The target is an ankyrin repeat domain-containing protein from Bacteroidota.

Target sequence: MKKPQRSKIKPLNYPVKVLVAWGEAISGNQKIRDWLIKNGYPELGLFCFALRNKEDAREWLMKNGYPHLMALINGGEGNEEAIKWLDKYKFHVMARMAEAIDGNKLAMRWLIDHNYRLFAVLAQKMKVVKDEIEDDNQDPHKISKE

Starting binder sequence: SELEEMLALMKLFSFMRKAIKAHKDGDSALEQKKIKQLRKVFPKISKDDQEFALDVFKAMNPDVYDKTFN

In silico complex, binder last:
């Protein structure tokens, strides 16, 4: 049985429709997140939990063959070794996404200039989530929210 | 084109989200406006993408799905 070989060009090998739905789940749509989990994309749905610091989801991604998704999260949180890891294993677009999530505007521009617009949108949505979590952690009135 | 398909999908999911929010808010005028916008975009995507979007939309909110396509 032949499987596609990994190439340096495609960081997330999913159909455009799946990536668009994933963007809605990343932004907080729990119904689409749960749909992804139940319909063949558990890694994309669990990514939404892992992005929001749920350790069970992070562990699941590592144990189930998705260290590149964890590296994207870790890199977006400022872990430069995760970004180097992504580049080492030819996940170059995901490395630029992680840099963009961490606030690197040149990386965001690189994605747009190289026709990775959907991945730029996804990175921006992930950045919004991480920024909101950071703001909530600095605001004690938001600690008890769901 | 692939770009046109991507942009249509992004608009479609945005209209689905906004129609559902209007429905939950009880804003029938805004809900109908977003449903009309959704219907305009839906034929612009491929048949395979339409089937995918319907499955997701039904899971997101079956009531708004039924108003839009039934």
């Amino acid at each position: 049985m032949k499987k596609p070989q990994r190439s340096k060009i495609k960081p997330l090998n999913y159909p455009v429709k799946v990536l668009v739905a994933w963007g809605e789940a990343i932004s907080g749509n729990q119904k689409i997140r749960d749909w992804l989990i139940k319909n063949g994309y558990p890694e994309l749905g669990l990514f939404c939990f892992a992005l929001r610091n749920k350790e069970d989801a992070r562990e699941w991604l590592m144990k189930n063959g998705y260290p590149h998704l964890m590296a994207l999260i870790n890199g977006g949180e400022g872990n430069e070794e995760a970004i180097k890891w992504l580049d080492k294993y030819k996940f170059h677009v995901m490395a630029r996404m992680a840099e963009a999530i961490d606030g690197n505007k040149l990386a965001m521009r690189w994605l747009i200039d190289h026709n990775y617009r959907l991945f730029a949108v996804l990175a921006q949505k992930m950045k919004v989530v991480k920024d909101e979590i950071e703001d909530d952690n600095q605001d004690p009135h938001k600690i008890s929210k769901e | 084109s692939e770009l046109e398909e991507m942009l249509a999908l992004m608009k479609l999911f945005s209209f689905m989200r906004k129609a559902i929010k209007a429905h939950k808010d009880g804003d029938s005028a805004l809900e109908q406006k977003k449903i009309k916008q959704l219907r305009k975009v839906f034929p612009k995507i491929s048949k395979d993408d339409q089937e995918f979007a319907l499955d997701v939309f039904k899971a997101m909110n079956p009531d708004v799905y039924d108003k839009t396509f039934n």

All structures here are computer models, and every effect on binding is predicted from them rather than measured.

What happens when the starting binder, our first parent sequence, takes the substitutions D48->Y/D49->A? Both sit in helix 3, where D48 only grazes the target's K17, while D49 lies against that lysine and forms a salt bridge with it.

Result: Predicted binding is much weaker, and the candidate has no reliable placement on the target. Losing the negative charges beside the lysine is a plausible cause, though the two substitutions cannot be separated here.

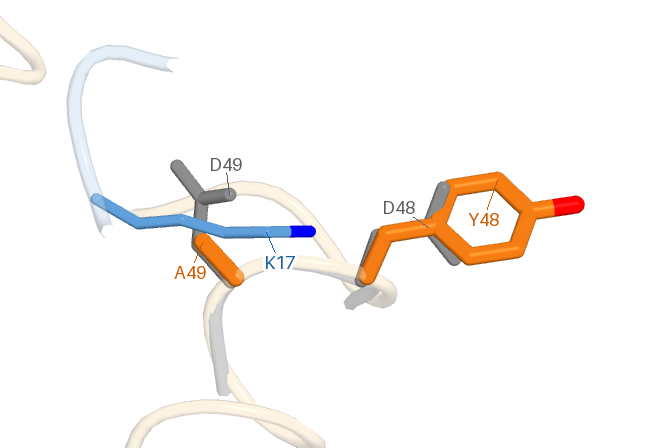
D48->Y/D49->A beside target K17, with old side chains in gray, new ones in orange and the target in blue. The close-ups each come from a single predicted structure, whose polar contacts are dashed; the text goes by what most predictions agree on, which may be fewer bonds.

How does the binder respond to F13->A/F52->I/A59->L? F13, in helix 1, touches the target's V20, A21, E24 and I32. In helix 3, F52 meets target K17, V18, A21 and W35, and A59 also rests on W35.

Result: The modelled interaction gets far weaker, leaving no dependable bound structure. Removing two aromatic rings probably hollows out the hydrophobic middle of the interface, although the larger residue at 59 may contribute.

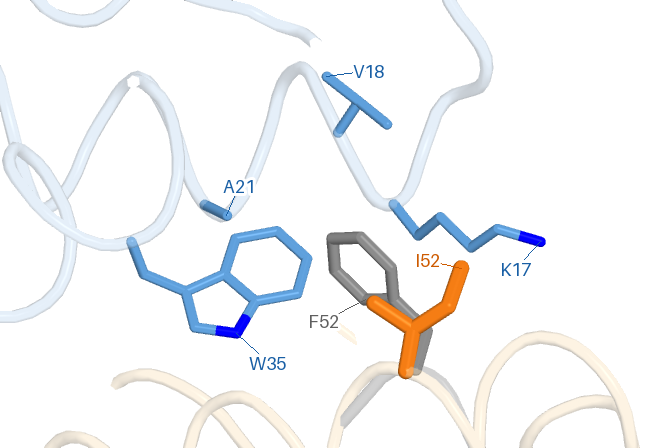
F52->I overlaid on the parent's pose, with target K17, V18, A21 and W35.

What does D55->Y do by itself? The binder's aspartate, in helix 3, lies against the target's W35, and tyrosine offers that tryptophan an aromatic neighbour.

Result: Predicted binding is far weaker, and the model cannot settle on a complex. Aromatic rings need room and a suitable angle to stack, and this position may offer neither.

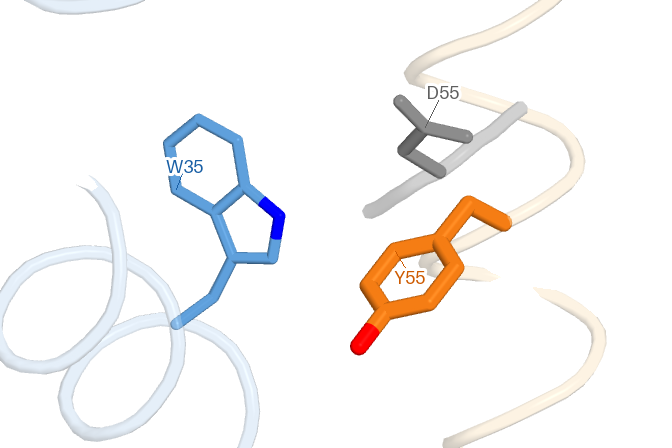
D55->Y next to target W35.

What about L7->Y/F52->L/A59->W? L7, in helix 1, has no lasting contact with the target. The binder's F52 lies among target K17, V18, A21 and W35, and its A59 touches that same tryptophan.

Result: This candidate's modelled interaction gets much weaker, with no trustworthy pose to inspect. Leucine may underfill the space at 52, or tryptophan may crowd the space at 59, but neither effect is isolated.

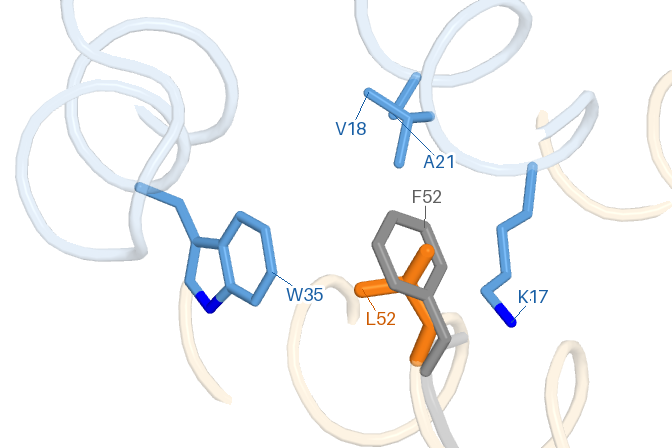
F52->L superimposed on the parent's pose among target K17, V18, A21 and W35.

Does L3->N make a difference? This leucine sits early in the binder's helix 1 and makes no consistent contact with the target.

Result: Predicted binding is stronger. The asparagine makes no steady contact either, so the interface contacts do not explain the gain. N3 is carried forward in the new parent sequence.

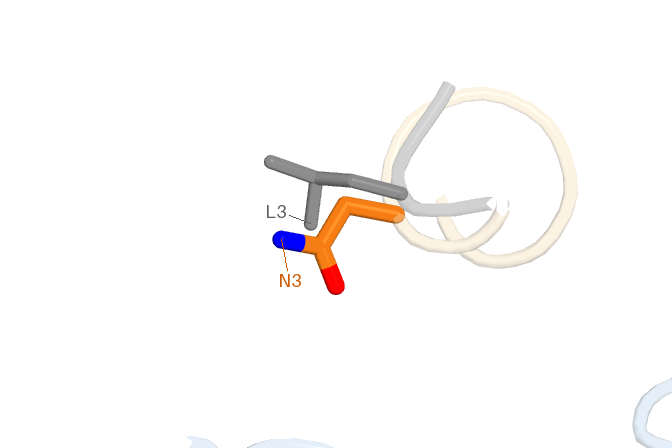
L3->N on the binder, with no target residue near enough to draw.

What follows from F13->V alone? The side chain stays hydrophobic, but a short, branched one replaces the ring that touches target V20, A21, E24 and I32.

Result: The modelled interaction gets much weaker, and the binder's placement becomes uncertain. This single substitution shows that position 13 matters in its own right. Valine is probably too short to span the patch, and it is also less suited to a helix.

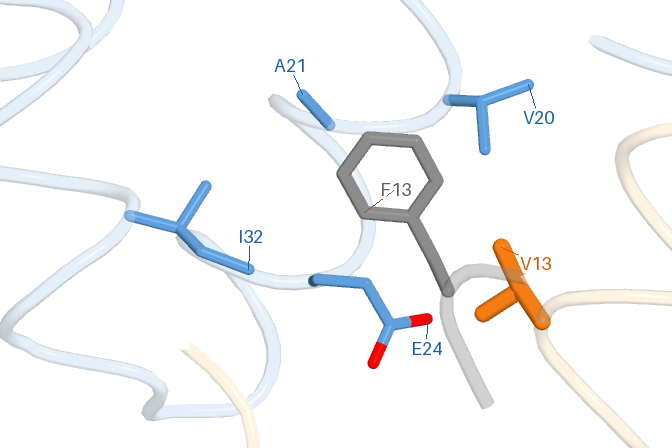
F13->V facing target V20, A21, E24 and I32.

How does M6->E/F13->K/D48->Q fare? In the current parent, M6 of helix 1 touches target V16 and L118, F13 covers the patch that includes target E24, and D48 brushes target K17.

Result: Predicted binding is much weaker, and no convincing complex emerges. A lysine could in principle pair with the target's E24, but placing charges at 6 and 13, against mostly nonpolar surface, likely costs more than such a pair returns.

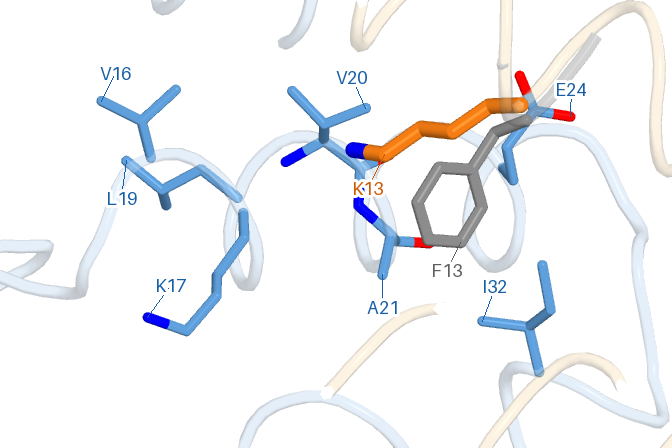
F13->K laid onto the parent's pose, with target V16, K17, L19, V20, A21, E24 and I32.

What should we expect from S14->D/R17->Q/F52->L? In the binder's helix 1, S14 lightly touches target E24 and R17 forms a salt bridge with it. The binder's F52 contacts target K17, V18, A21 and W35.

Result: The modelled interaction gets far weaker, without a reliable pose. The substitutions remove a positive charge and add a negative one near the target's glutamate, which may turn attraction into repulsion. Losing the ring at 52 could add to the cost.

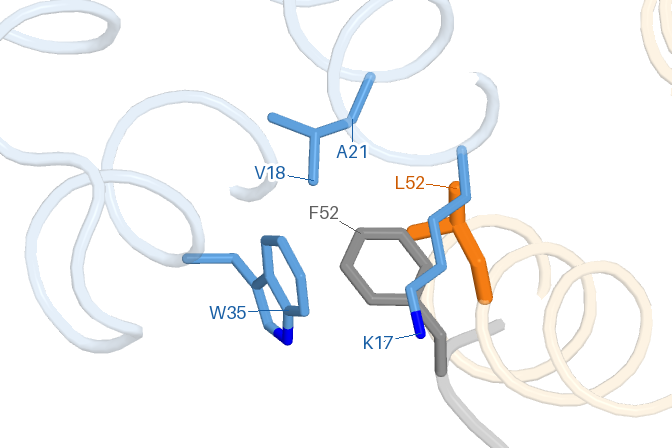
F52->L with target K17, V18, A21 and W35.

And if the only substitution is R17->W? A large, neutral ring system replaces the binder arginine that pairs with target E24.

Result: Predicted binding is far weaker. The salt bridge disappears, and the tryptophan merely skims target N29. It seems that this position contributes through charge pairing, which a glancing aromatic contact cannot replace.

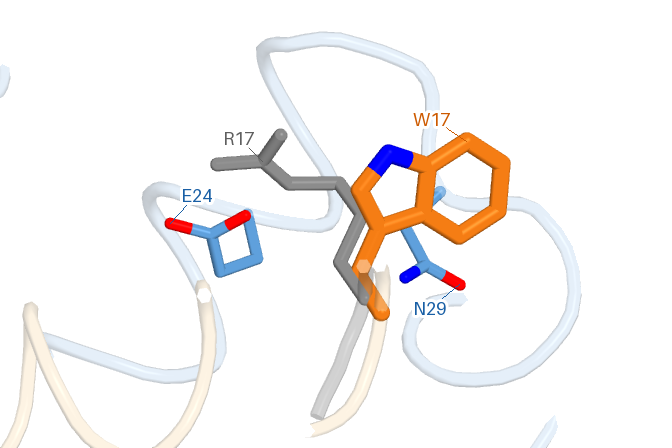
R17->W near target E24 and N29.

Where does L9->V/F13->Y/F52->Y take us? L9, in helix 1, touches target V16, K17 and V20. The binder's two phenylalanines, which share contact with target A21, keep their rings and each gain a hydroxyl.

Result: The modelled interaction gets much weaker, and the bound arrangement is unresolved. Burying hydroxyls without hydrogen-bond partners may be costly, and so may shortening residue 9; this candidate cannot tell us which matters more.

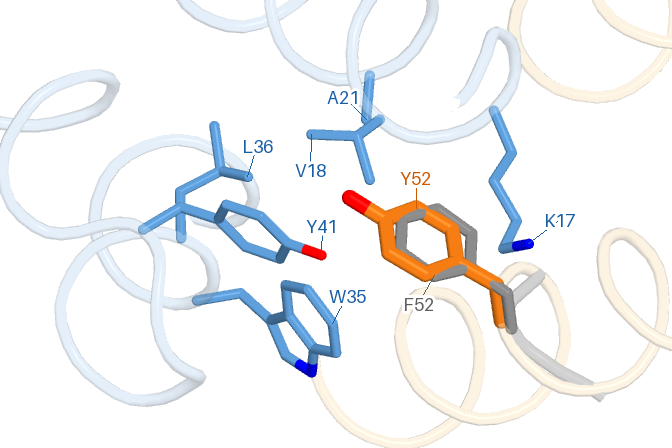
F52->Y overlaid on the parent's pose, with target K17, V18, A21, W35, L36 and Y41.

What comes of D55->E/A59->G? Both binder residues rest on the target's W35; one grows by a methylene group while the other loses its methyl.

Result: Predicted binding is weaker. E55 makes a hydrogen bond to target W35 involving the backbone, but G59 only grazes target K31 and W35. Elsewhere, binder E5 picks up target V16, while binder M6 and M10 lose target V16 and V121, respectively. Glycine's poorer packing and greater flexibility may outweigh the new bond.

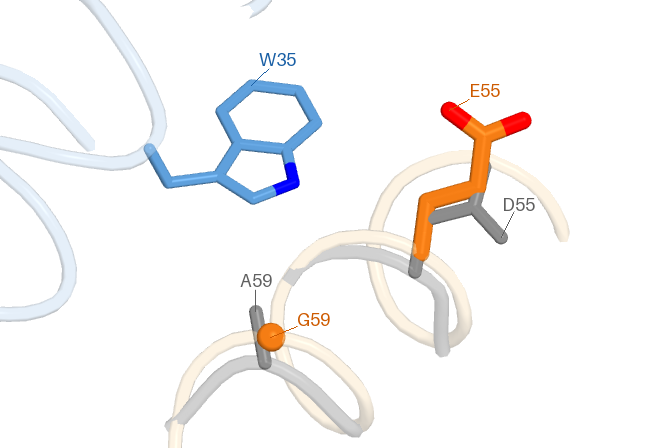
D55->E/A59->G around target W35.

How does L9->G/D49->M play out? The binder's L9 lies against target V16, K17 and V20, and its D49 holds the salt bridge to that same K17.

Result: The modelled interaction gets far weaker, and the candidate cannot be placed with confidence. The target's lysine loses both a packing neighbour and a charge partner, a likely explanation, and glycine may also loosen helix 1.

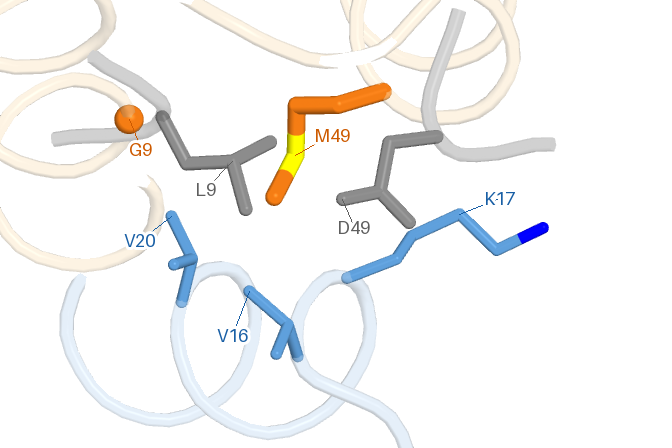
L9->G/D49->M with target V16, K17 and V20.

What is the effect of M6->E/M10->F/V56->M? In helix 1, M6 touches target V16 and L118, and M10 touches target V20 and V121. In helix 3, V56 sits against target I32 and W35.

Result: Predicted binding is much weaker. All three positions keep their partners and F10 adds target L118, but binder A59 loses target W35. A charge beside nonpolar residues may be unfavorable, or the larger side chains may nudge the helices out of a close fit.

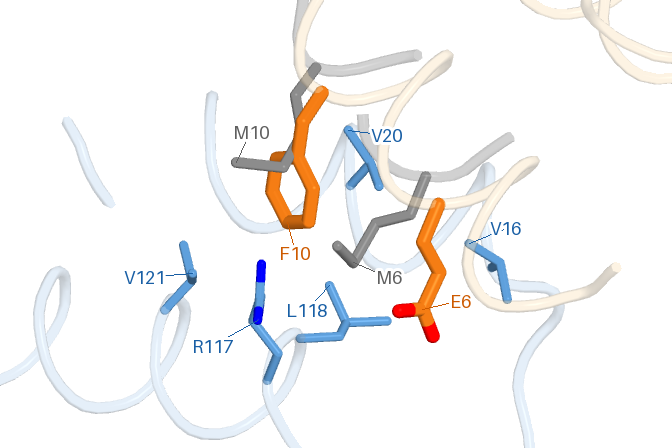
M6->E/M10->F beside target V16, V20, R117, L118 and V121.

Which way does M10->W/D48->Y go? Aromatic residues replace the binder methionine that contacts target V20 and V121 and the aspartate that just reaches target K17.

Result: The modelled interaction gets much weaker. W10 keeps both partners and adds target R117 and L118, while Y48 still only brushes the lysine. Binder A59 again loses target W35. Both candidates with a ring at 10 share that loss, suggesting that bulk here shifts the binder, though neither tests it alone.

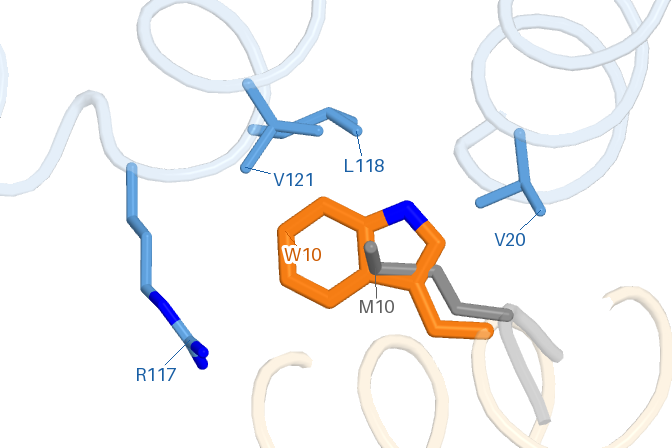
M10->W among target V20, R117, L118 and V121.

What do we get from S1->N/A53->L? S1 is in the loop at the binder's beginning and A53 is in helix 3; neither keeps contact with the target.

Result: The modelled interaction gets stronger, and this candidate becomes the parent sequence. Neither new residue steadily touches the target, though binder E5 takes over from M6 in contacting target V16. The contacts offer no clear explanation; leucine might improve packing within the binder.

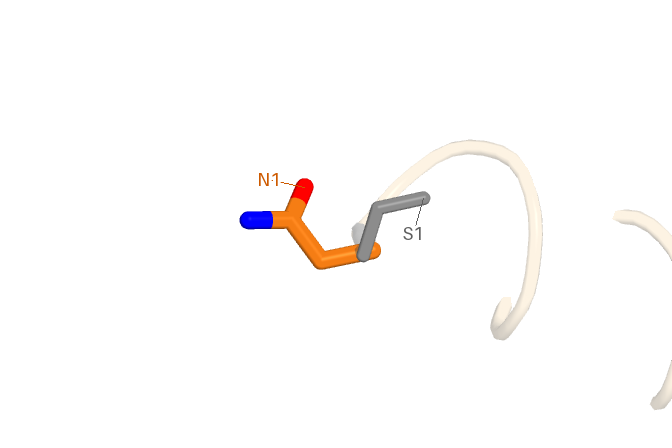
S1->N on the binder, with no target residue within drawing range.

How about D55->S/N61->D/K67->S? The binder's D55 lies against target W35, whereas N61, in a loop, and K67, in helix 4, have no regular target contacts.

Result: Predicted binding is stronger, and all three substitutions enter the parent sequence. S55 stays against target W35 and adds a hydrogen bond to it. A small polar side chain plausibly fits well here, although the other two substitutions may share the credit.

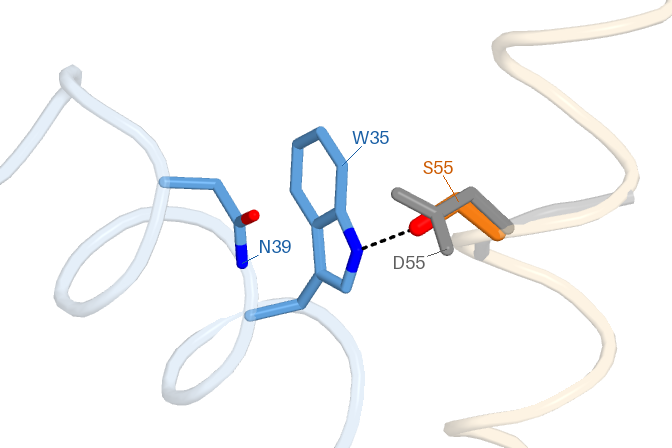
D55->S beside target W35 and N39.

What does D49->M do with the binder's L9 left in place? Methionine replaces the aspartate that both touches target K17 and pairs with its charge.

Result: The modelled interaction gets weaker. M49 scarcely reaches the lysine, and binder E5 loses target V16. The binder's D48 now forms a salt bridge with target K17, which may cushion the loss without making up for it.

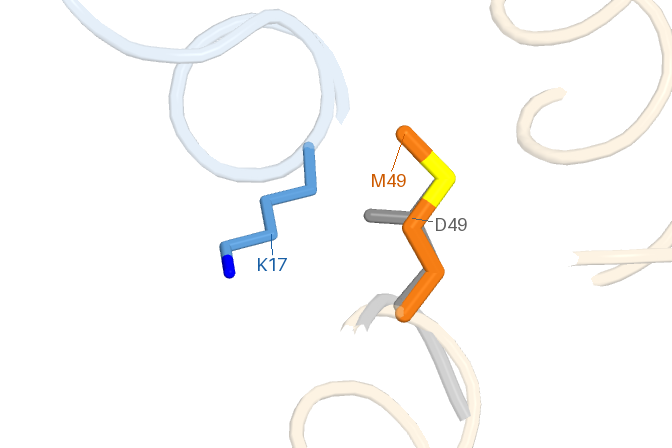
D49->M next to target K17.

How does the interface respond to F13->W/M60->Y? The binder's F13 covers target V20, A21, E24 and I32, and its M60, in helix 3, touches target I32.

Result: Predicted binding is about the same, so the parent sequence stays. W13 keeps the same partners and Y60 touches target N29 as well as I32, while binder V56 loses target I32. Tryptophan appears able to preserve the broad aromatic cover at 13, though opposing effects of the two substitutions could be cancelling.

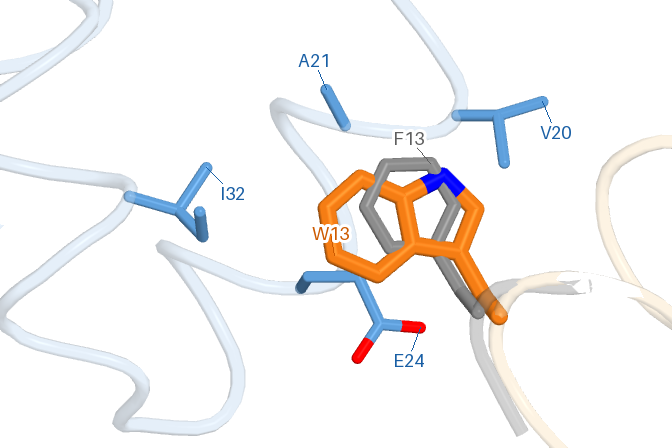
F13->W facing target V20, A21, E24 and I32.

What happens with L9->D? The binder's leucine touches target V16, K17 and V20, so the substitution puts a negative charge near a lysine and two valines.

Result: Predicted binding is much weaker. D9 still touches target K17 and V20, but loses V16 and forms no salt bridge, and binder M10 loses target V121. The position probably needs a nonpolar group against the valines and the lysine's hydrocarbon stem.

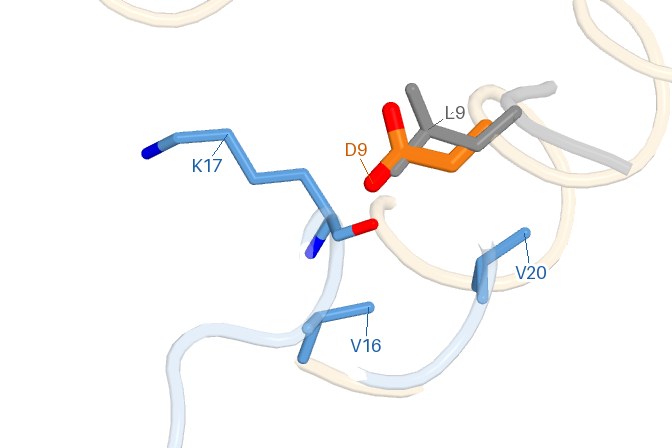
L9->D with target V16, K17 and V20.

The best design overall carries S1->N/L3->N/A53->L/D55->S/N61->D/K67->S. Its predicted binding is much stronger than that of the starting binder, and its interface is modelled with confidence.

Final binder sequence: NENEEMLALMKLFSFMRKAIKAHKDGDSALEQKKIKQLRKVFPKISKDDQEFLLSVFKAMDPDVYDSTFN

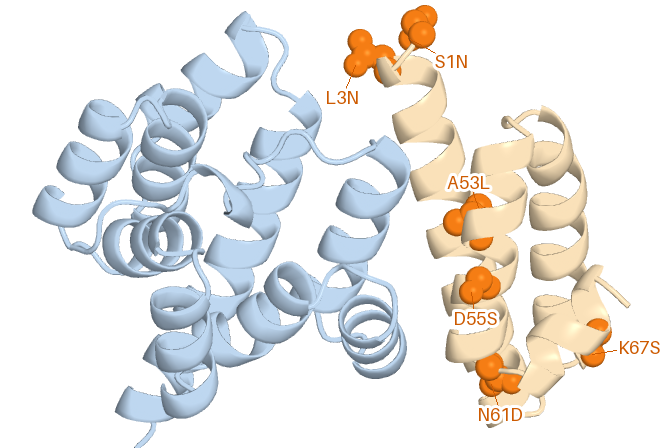
The whole final complex, with the target in pale blue, the binder in pale orange and the side chains that differ from the start as orange spheres.

So what does this target want from a binder? The predictions favor a hydrophobic face built from helices 1 and 3. At its centre, binder F13 covers target V20, A21, E24 and I32, and binder F52 meets target K17, V18, A21 and W35. Position 13 appears to need a large aromatic residue, with tryptophan tolerated alongside Y60. Phenylalanine is the safest choice at 52, though it is never replaced alone. Around these rings, binder M6, L9 and M10 cover the patch formed by target V16, V20, L118 and V121, while binder V56, A59 and M60 cover target I32 and W35.

At the edges, the predictions favor matched polar partners: binder R17 for target E24, binder D49 for target K17, and a small hydrogen-bonding residue such as serine at binder position 55 for target W35. They disfavor breaking either salt bridge, shrinking residue 13, putting an acid at 9 or placing a bulky ring at 55. Combined substitutions also warn, less directly, against an acid at 6, rings at 10 and replacing the alanine at 59. Every candidate with stronger predicted binding keeps the hydrophobic centre and both salt bridges, and includes substitutions away from the interface, so those outer positions are worth exploring too.